# Reading Nanobody Mutations Against LSm5

The target is U6 snRNA-associated Sm-like protein LSm5: MNMAATPATNQSQLLPLELVDKCIGSRIHIVMKTDKEIVGTLLGFDDFVNMVLEDVTEFEITPEGRRITKLDQILLNGNNITMLIPGGEGPEV

The starting nanobody, numbered sequentially rather than by an antibody scheme, is: DVQLVESGGGLVQPGGSLRLSCAASGFISSNSAMGWFRQAPGKEREFIGAIFLSNGTPFYAVSEKGRFTISRDNSKNTLYLQMNSLRPEDTAVYYCAAFVFKRDSGDYHRYWGQGTLVTVSS

Co-folded model of the target and the binder:
């Protein structure tokens, strides 16, 4: 597989604020630079795309398989975000 | 390292107003968030609203009906919750919270105050 995807960098990530603003109050699926994906209700964000979410499901890929963790509220650092997917339910089972 | 102390709770009649304060001490970086929660007897903790310290614009739970206003005094490191048109169902312990990024690791710490009781009753 020759999927040399363009490496995501913390400093060059260009997340349009219009997309994030449209997600306030709604479910959002977030792909992190680590092996984690987050689904939650977006409550708010700042100019650096730091986010507070609630009703969160965290999906982590491990050697033993997918680990799923539920969290009440979390703060995400915008520097750790690779991709935003509005309305997502998380990775397919 | 971060301590949060709520004050301003008490007994108030229906229709009344009350302003809660949360005094913060310790290091809180500008990319952190602070907010208010409450827990009524026998209920789960409920988010009210929060503010990012970097932009100063508050945001509220989807269920919030506009009776509560969050503001911050940067000079006193104090978060406020102004509650208007209070109803008996607003009776709860109100908690201040802070979500503070750790500088070295990218993780964050969640800090809670001990809460202040608000009772709305005739």
């Amino acid at each position: 597989m020759n999927m040399a995807a363009t490496p995501a960098t913390n400093q060059s990530q260009l997340l349009p604020l219009e997309l994030v603003d449209k997600c306030i109050g709604s479910r959002i699926h977030i792909v992190m630079k680590t092996d984690k994906e987050i689904v939650g209700t977006l409550l708010g964000f700042d100019d650096f795309v730091n986010m507070v979410l609630e009703d969160v499901t965290e999906f982590e890929i491990t050697p033993e398989g997918r680990r799923i963790t539920k969290l009440d509220q979390i703060l995400l650092n915008g520097n750790n975000i690779t991709m935003l997917i509005p309305g997502g339910e998380g990775p397919e089972v | 390292d971060v301590q949060l102390v709520e004050s301003g709770g008490g007994l108030v009649q229906p229709g009344g107003s009350l302003r809660l304060s949360c005094a913060a001490s310790g290091f809180i970086s500008s990319n952190s968030a602070m907010g208010w929660f409450r827990q009524a007897p026998g209920k789960e903790r409920e988010f009210i609203g929060a503010i990012f310290l970097s932009n100063g614009t508050p945001f509220y739970a989807v269920s919030e009906k506009g009776r509560f206003t969050i503001s911050r005094d940067n000079s006193k490191n104090t978060l406020y919750l102004q509650m208007n048109s209070l109803r008996p169902e607003d009776t709860a312990v109100y908690y201040c919270a802070a979500f503070v990024f750790k500088r070295d690791s990218g993780d964050y710490h969640r800090y809670w105050g001990q809460g202040t009781l608000v009772t709305v009753s005739s």

Every structure here is computed, and every binding outcome is a prediction drawn from those structures rather than a measurement.

## S54→R

Would S54→R in CDR2 make the binder better? Probably not; predicted binding looks unchanged. Serine's hydrogen bond to target D46 gives way to arginine lying against target F48, apparently an even trade. The starting design remains the incumbent, the best so far.

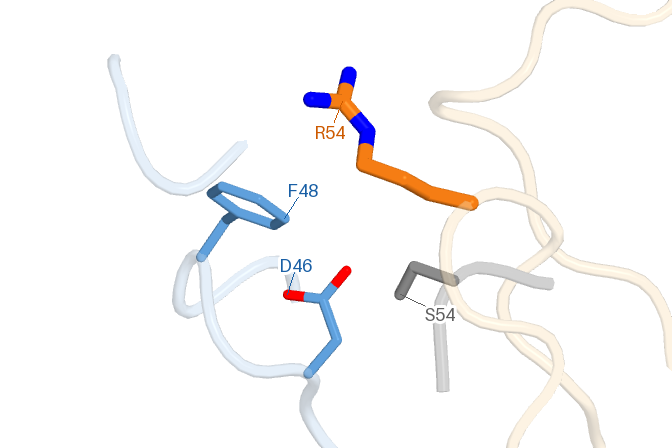
S54→R beside target D46 and F48, with the old side chain gray, the new one orange and target residues blue. Here and below, any dashes link polar atoms that lie close in one sampled model; the description keeps to bonds found in a majority of the models.

## F52→W and F59→H

Is the CDR2 pair F52→W and F59→H an upgrade? No, it is a large predicted downgrade. In the incumbent, F52 covers a target patch including F45, M51, V52 and L75, while binder F59 rests on target L43, G44 and V52. The variant cannot be placed reliably, and neither mutation can be blamed alone.

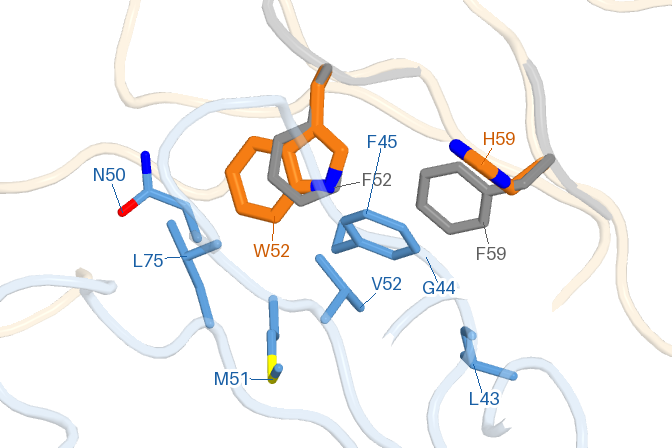
F52→W and F59→H, laid onto the earlier pose near target L43, F45, V52 and L75.

## F101→Q

Which direction does binding move with F101→Q in CDR3? Upward, the prediction says. Glutamine keeps the ring's contacts with target L75 and L76 and hydrogen-bonds to the backbone of target N77. That bond, which phenylalanine's side chain cannot make, may explain the gain in this setting. The mutation is carried forward.

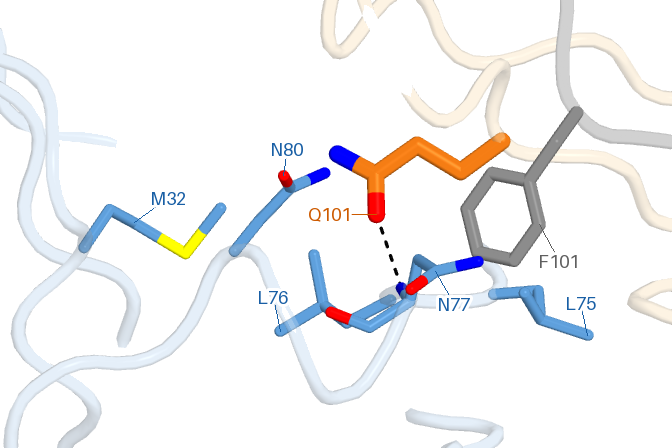
F101→Q near target L75, L76 and N77, with the old binder laid onto the new pose.

## S54→N and F59→T

You need a binder at least as good as the incumbent. Does S54→N with F59→T clear that bar? No, it is predicted to fall short. Asparagine still meets target F48 but loses the hydrogen bond to D46. Threonine reaches target G44 but not L43 or V52, and binder Q101 leaves target L75. Either mutation could be responsible.

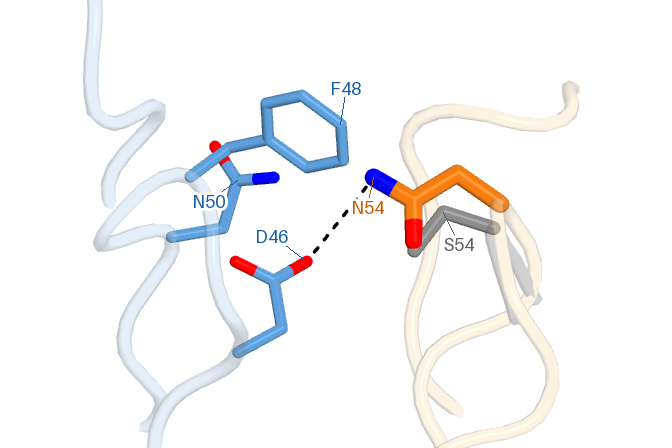
S54→N beside target D46, F48 and N50.

## R103→D

True or false: R103→D in CDR3 changes binding very little. True, as modelled. Arginine only grazes target N79, and aspartate finds no lasting partner, which may be why reversing the charge matters little. Elsewhere, gains accompany losses: binder V62 picks up target I24, for example, while binder S54 loses its bond to target D46.

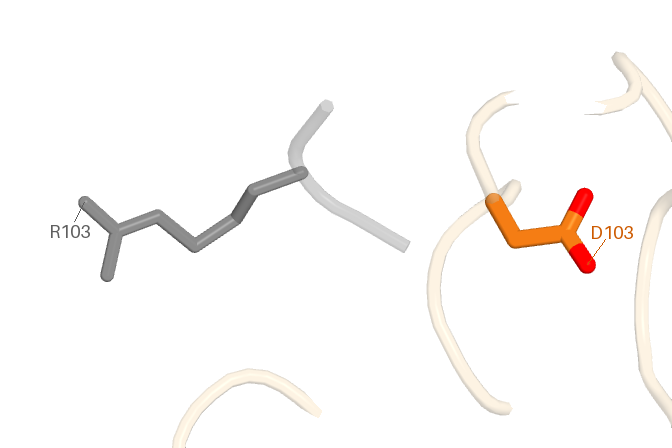
R103→D, with the old binder laid onto the new pose and no target residue close enough to draw.

## F52→R

Would F52→R improve the binder? Probably not; predicted binding is far worse. The ring sits against target G44, F45, D46, N50, M51 and V52, whereas arginine yields no trustworthy complex. Burying a charge here is probably costly, even with an aspartate nearby.

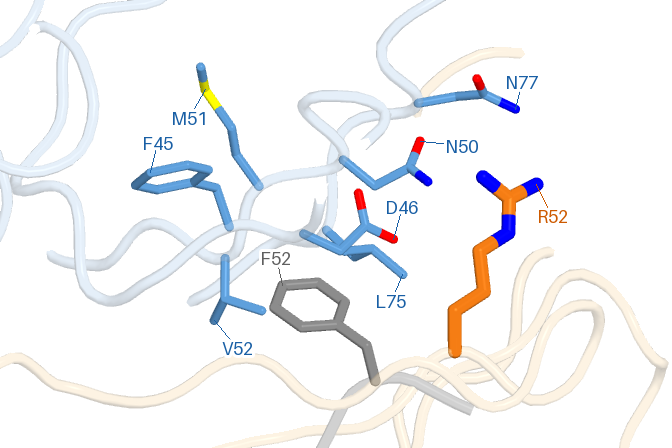
F52→R among target F45, D46, N50, M51 and V52.

## Y108→I

Is Y108→I in CDR3 an upgrade? No, it is a steep computed downgrade. Tyrosine hydrogen-bonds to target E58 and leans on L71, I74 and L76. With isoleucine, the binder's placement becomes uncertain. In this arrangement, a shorter, purely hydrophobic side chain seems unable to replace tyrosine's reach and hydroxyl.

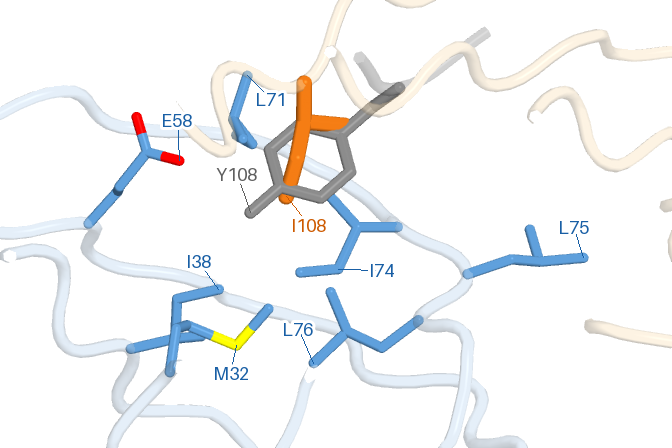
Y108→I near target E58, L71, I74 and L76.

## F99→R and Q101→R

Which way does binding move with F99→R and Q101→R in CDR3? Sharply downward, by prediction. Binder F99 lies against target Q73, and binder Q101 against target L75 and L76, but the variant has no dependable fit. Adding positive charges beside this leucine-bearing strand may be the trouble.

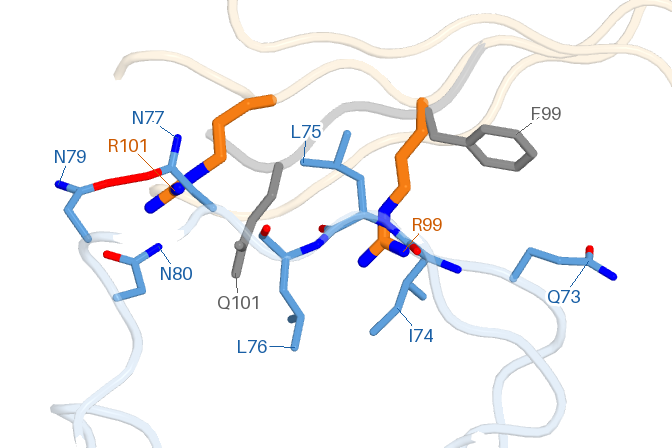
F99→R and Q101→R, laid onto the earlier pose along target Q73 to N77.

## R103→Y and R110→N

Does the CDR3 pair R103→Y and R110→N at least match the incumbent? Yes, and it is predicted to surpass it. Tyrosine only brushes target N77 and N79. Asparagine gives up arginine's salt bridge to target D72 and hydrogen-bonds to the backbone of Q73. Binder V62 gains target I24, while binder S54 loses its bond to target D46. These contacts do not clearly explain the improvement. Both mutations join the incumbent.

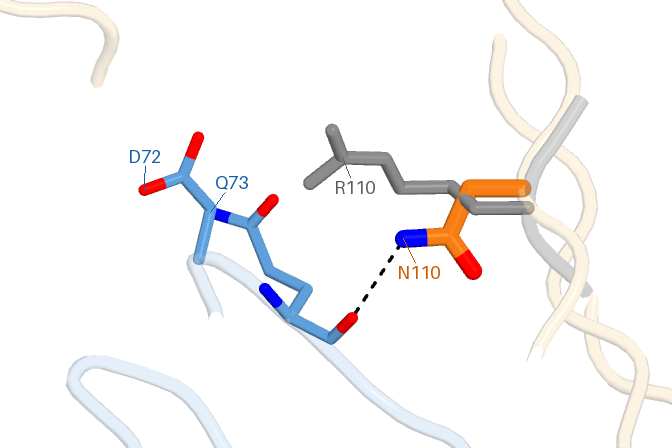
R110→N beside target D72 and Q73.

## A33→V, F59→S and Y103→F

True or false: A33→V in CDR1, with F59→S and Y103→F, hardly changes binding. False; predicted binding deteriorates greatly, and no convincing complex emerges. Binder A33 and Y103 make only glancing contact, so removing F59's ring from target L43, G44 and V52 is a plausible but unproven cause.

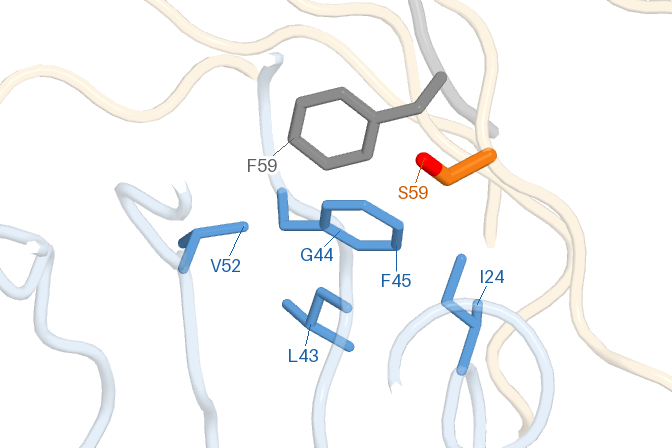
F59→S near target L43, G44 and V52.

## S54→G, Q101→R and Y103→D

Would S54→G, Q101→R and Y103→D make a better binder? Probably not; computed binding stays about level. Glycine and aspartate make no sustained contact, and arginine retains only target L75. New interactions may compensate: binder N55 hydrogen-bonds to target D46, and binder K102 forms a salt bridge with target E58, though it also nears the target's like-charged K36.

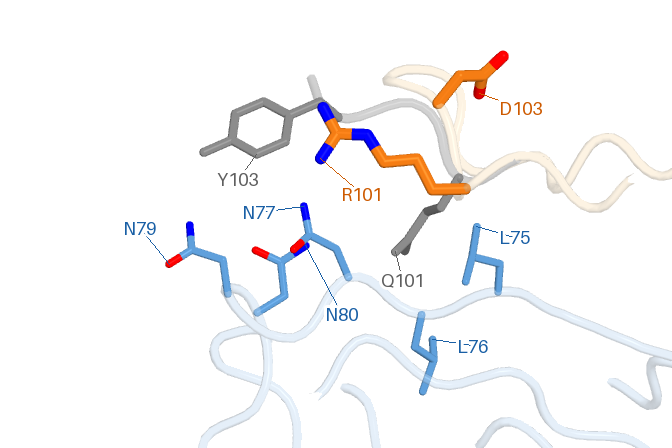
Q101→R and Y103→D near target L75, L76, N77 and N79.

## S32→Q, F59→Y and Y108→K

Is S32→Q in CDR1, with F59→Y and Y108→K, an upgrade? No, it is a predicted downgrade. The binder shifts, with position 32 still skimming target L75. The new tyrosine trades target V52 for I24 and F45, bonding to the latter's backbone. Lysine abandons the old contacts with target E58, L71, I74 and L76, and the losses may outweigh the gains.

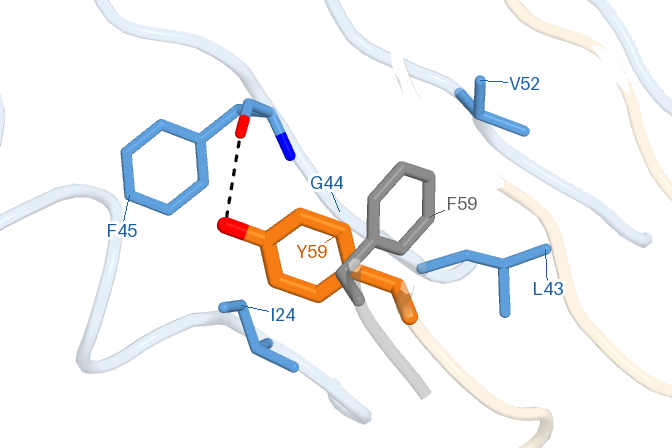
F59→Y among target I24, L43, G44, F45 and V52.

## F99→K

Where does F99→K send binding? Far downward, in the prediction. Phenylalanine nestles against target V52, Q73 and L75, while the lysine variant finds no reliable position. As with the earlier arginine, a charge probably suits this largely hydrophobic spot poorly, and here the mutation is tested alone.

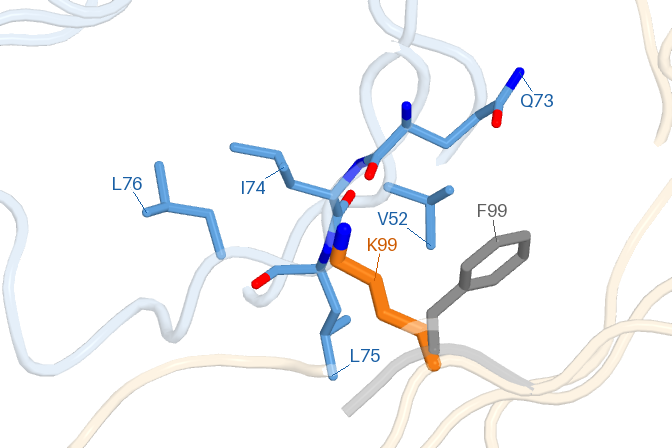
F99→K, laid onto the earlier pose near target V52, Q73 and L75.

## S32→I, F52→K and F99→I

Do S32→I, F52→K and F99→I together clear the incumbent's bar? No, predicted binding falls far short. In a shifted pose, binder I32 remains peripheral and I99 preserves the contacts with target V52, Q73 and L75. Lysine, however, retains only target N50 from the ring's broad patch, making it the likeliest culprit.

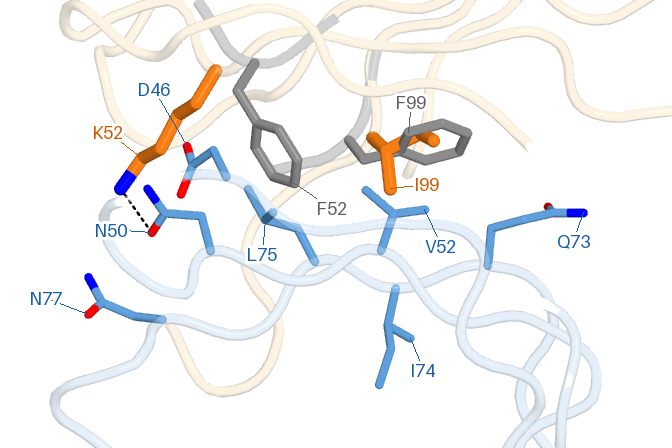
F52→K and F99→I near target N50, V52, Q73 and L75.

## F52→Y and Q101→R

True or false: F52→Y with Q101→R leaves binding much the same. False; modelled binding deteriorates badly, and the pose is unresolved. Since Q101→R was tolerated in another combination, suspicion falls on tyrosine, whose hydroxyl may fit poorly where phenylalanine meets target M51, V52 and L75.

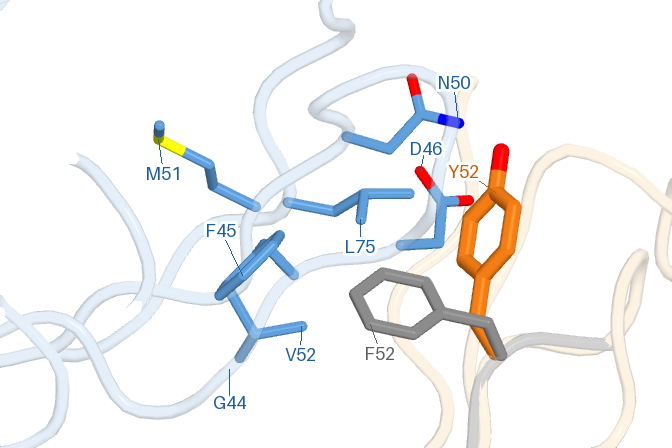
F52→Y, laid onto the earlier pose near target F45, M51, V52 and L75.

## F52→D, F99→V and Y108→W

Would F52→D, F99→V and Y108→W help? Probably not; expected binding is far worse, with no credible placement. Aspartate could repel target D46, valine offers less surface to target V52 and L75, and tryptophan lacks the hydroxyl suited to target E58. The trial cannot separate these possibilities.

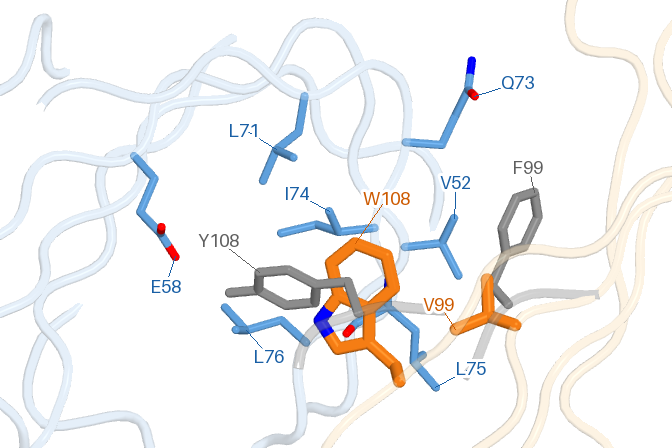
Y108→W and F99→V, laid onto the earlier pose near target V52, E58, I74 and L75.

## A33→V and F59→N

Is A33→V with F59→N an upgrade? No, it is a severe predicted downgrade, leaving the complex ill defined. Polar asparagine probably covers target L43 and V52 poorly compared with phenylalanine. Yet valine might also crowd target V52 and L75, which alanine just reaches.

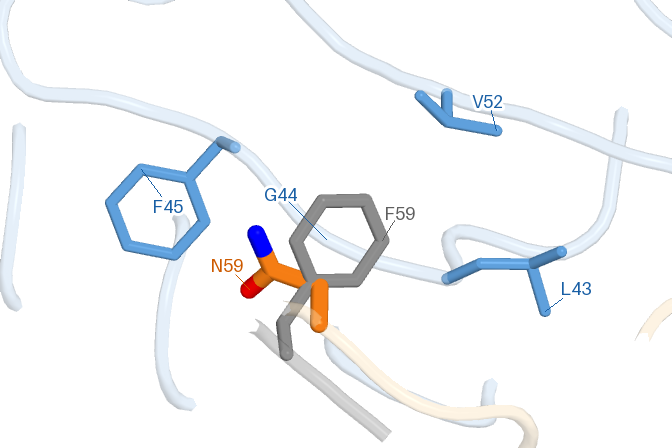
F59→N beside target L43, G44, F45 and V52.

## F52→W, Q101→F and Y108→K

Which direction does binding take with F52→W, Q101→F and Y108→K? Upward, as predicted, and all are carried forward. Tryptophan keeps much of the old patch and hydrogen-bonds to the backbone of target F45, as its ring NH allows. The restored phenylalanine meets target N50, L75, L76 and N77.

Lysine loses tyrosine's contacts, but the pose shifts. Binder Y103 now engages target M32, E58 and L76, while binder K102 meets target I74 and forms a backbone-to-backbone hydrogen bond with L75. These neighbours may take over Y108's job. Each new residue also appeared in a weaker design, so the credit belongs to the combination.

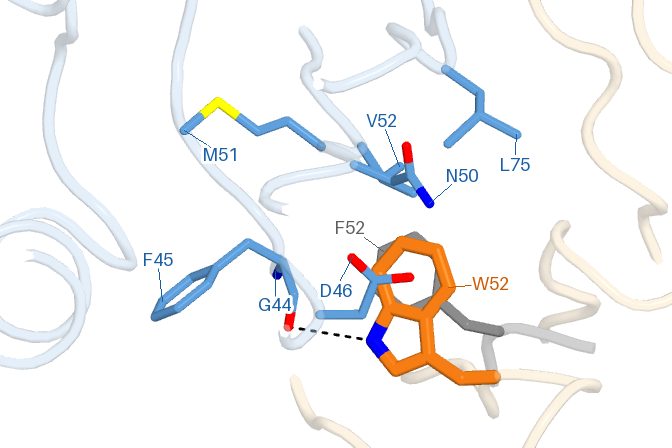
F52→W among target F45, D46, N50, V52 and L75.

## N31→D, F59→Y and Y103→S

Does N31→D in CDR1, with F59→Y and Y103→S, measure up to the incumbent? No, it is predicted to fall far short, with no secure pose. Serine is probably too small to replace binder Y103, which spans target M32, K36, I38 and L76 and hydrogen-bonds to E58. Aspartate near target D46, or an added hydroxyl near target L43, could also contribute.

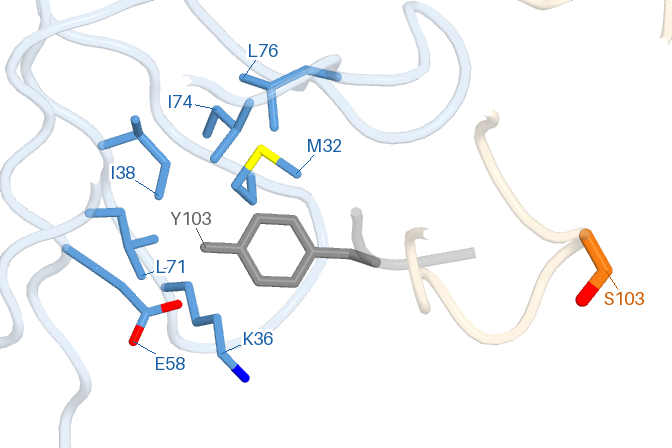
Y103→S, laid onto the earlier pose near target M32, K36, I38, E58 and L76.

## What LSm5 wants from a binder

The best design carries F52→W, R103→Y, Y108→K and R110→N, and is predicted to bind far better than the start, through a confidently modelled interface: DVQLVESGGGLVQPGGSLRLSCAASGFISSNSAMGWFRQAPGKEREFIGAIWLSNGTPFYAVSEKGRFTISRDNSKNTLYLQMNSLRPEDTAVYYCAAFVFKYDSGDKHNYWGQGTLVTVSS

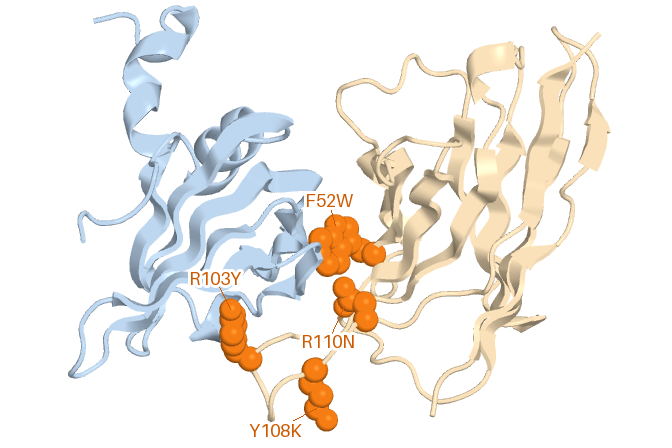
The final complex, with the target pale blue, the binder pale orange and side chains that differ from the start as orange spheres.

The predictions favor an aromatic core on the binder: tryptophan or phenylalanine at 52 against target F45, N50 and V52, phenylalanine at 59 against target L43 and G44, and phenylalanine at 99 against target V52 and L75. Binder position 101 takes phenylalanine or glutamine, depending on its neighbours. They also favor a CDR3 tyrosine that reaches target E58 and L76, from 108 in one pose or 103 in the other.

Around that core, binder K102 and N110 bond to the target backbone, and binder D104 to target N77 and N80. The framework contributes F37 and W112 against target Q73, F47 against target L43, and V62 against target I24.

The predictions discourage charges at binder positions 52 and 99, and removing the engaged tyrosine without a substitute. Every replacement of F59 also fares worse, though always alongside other mutations.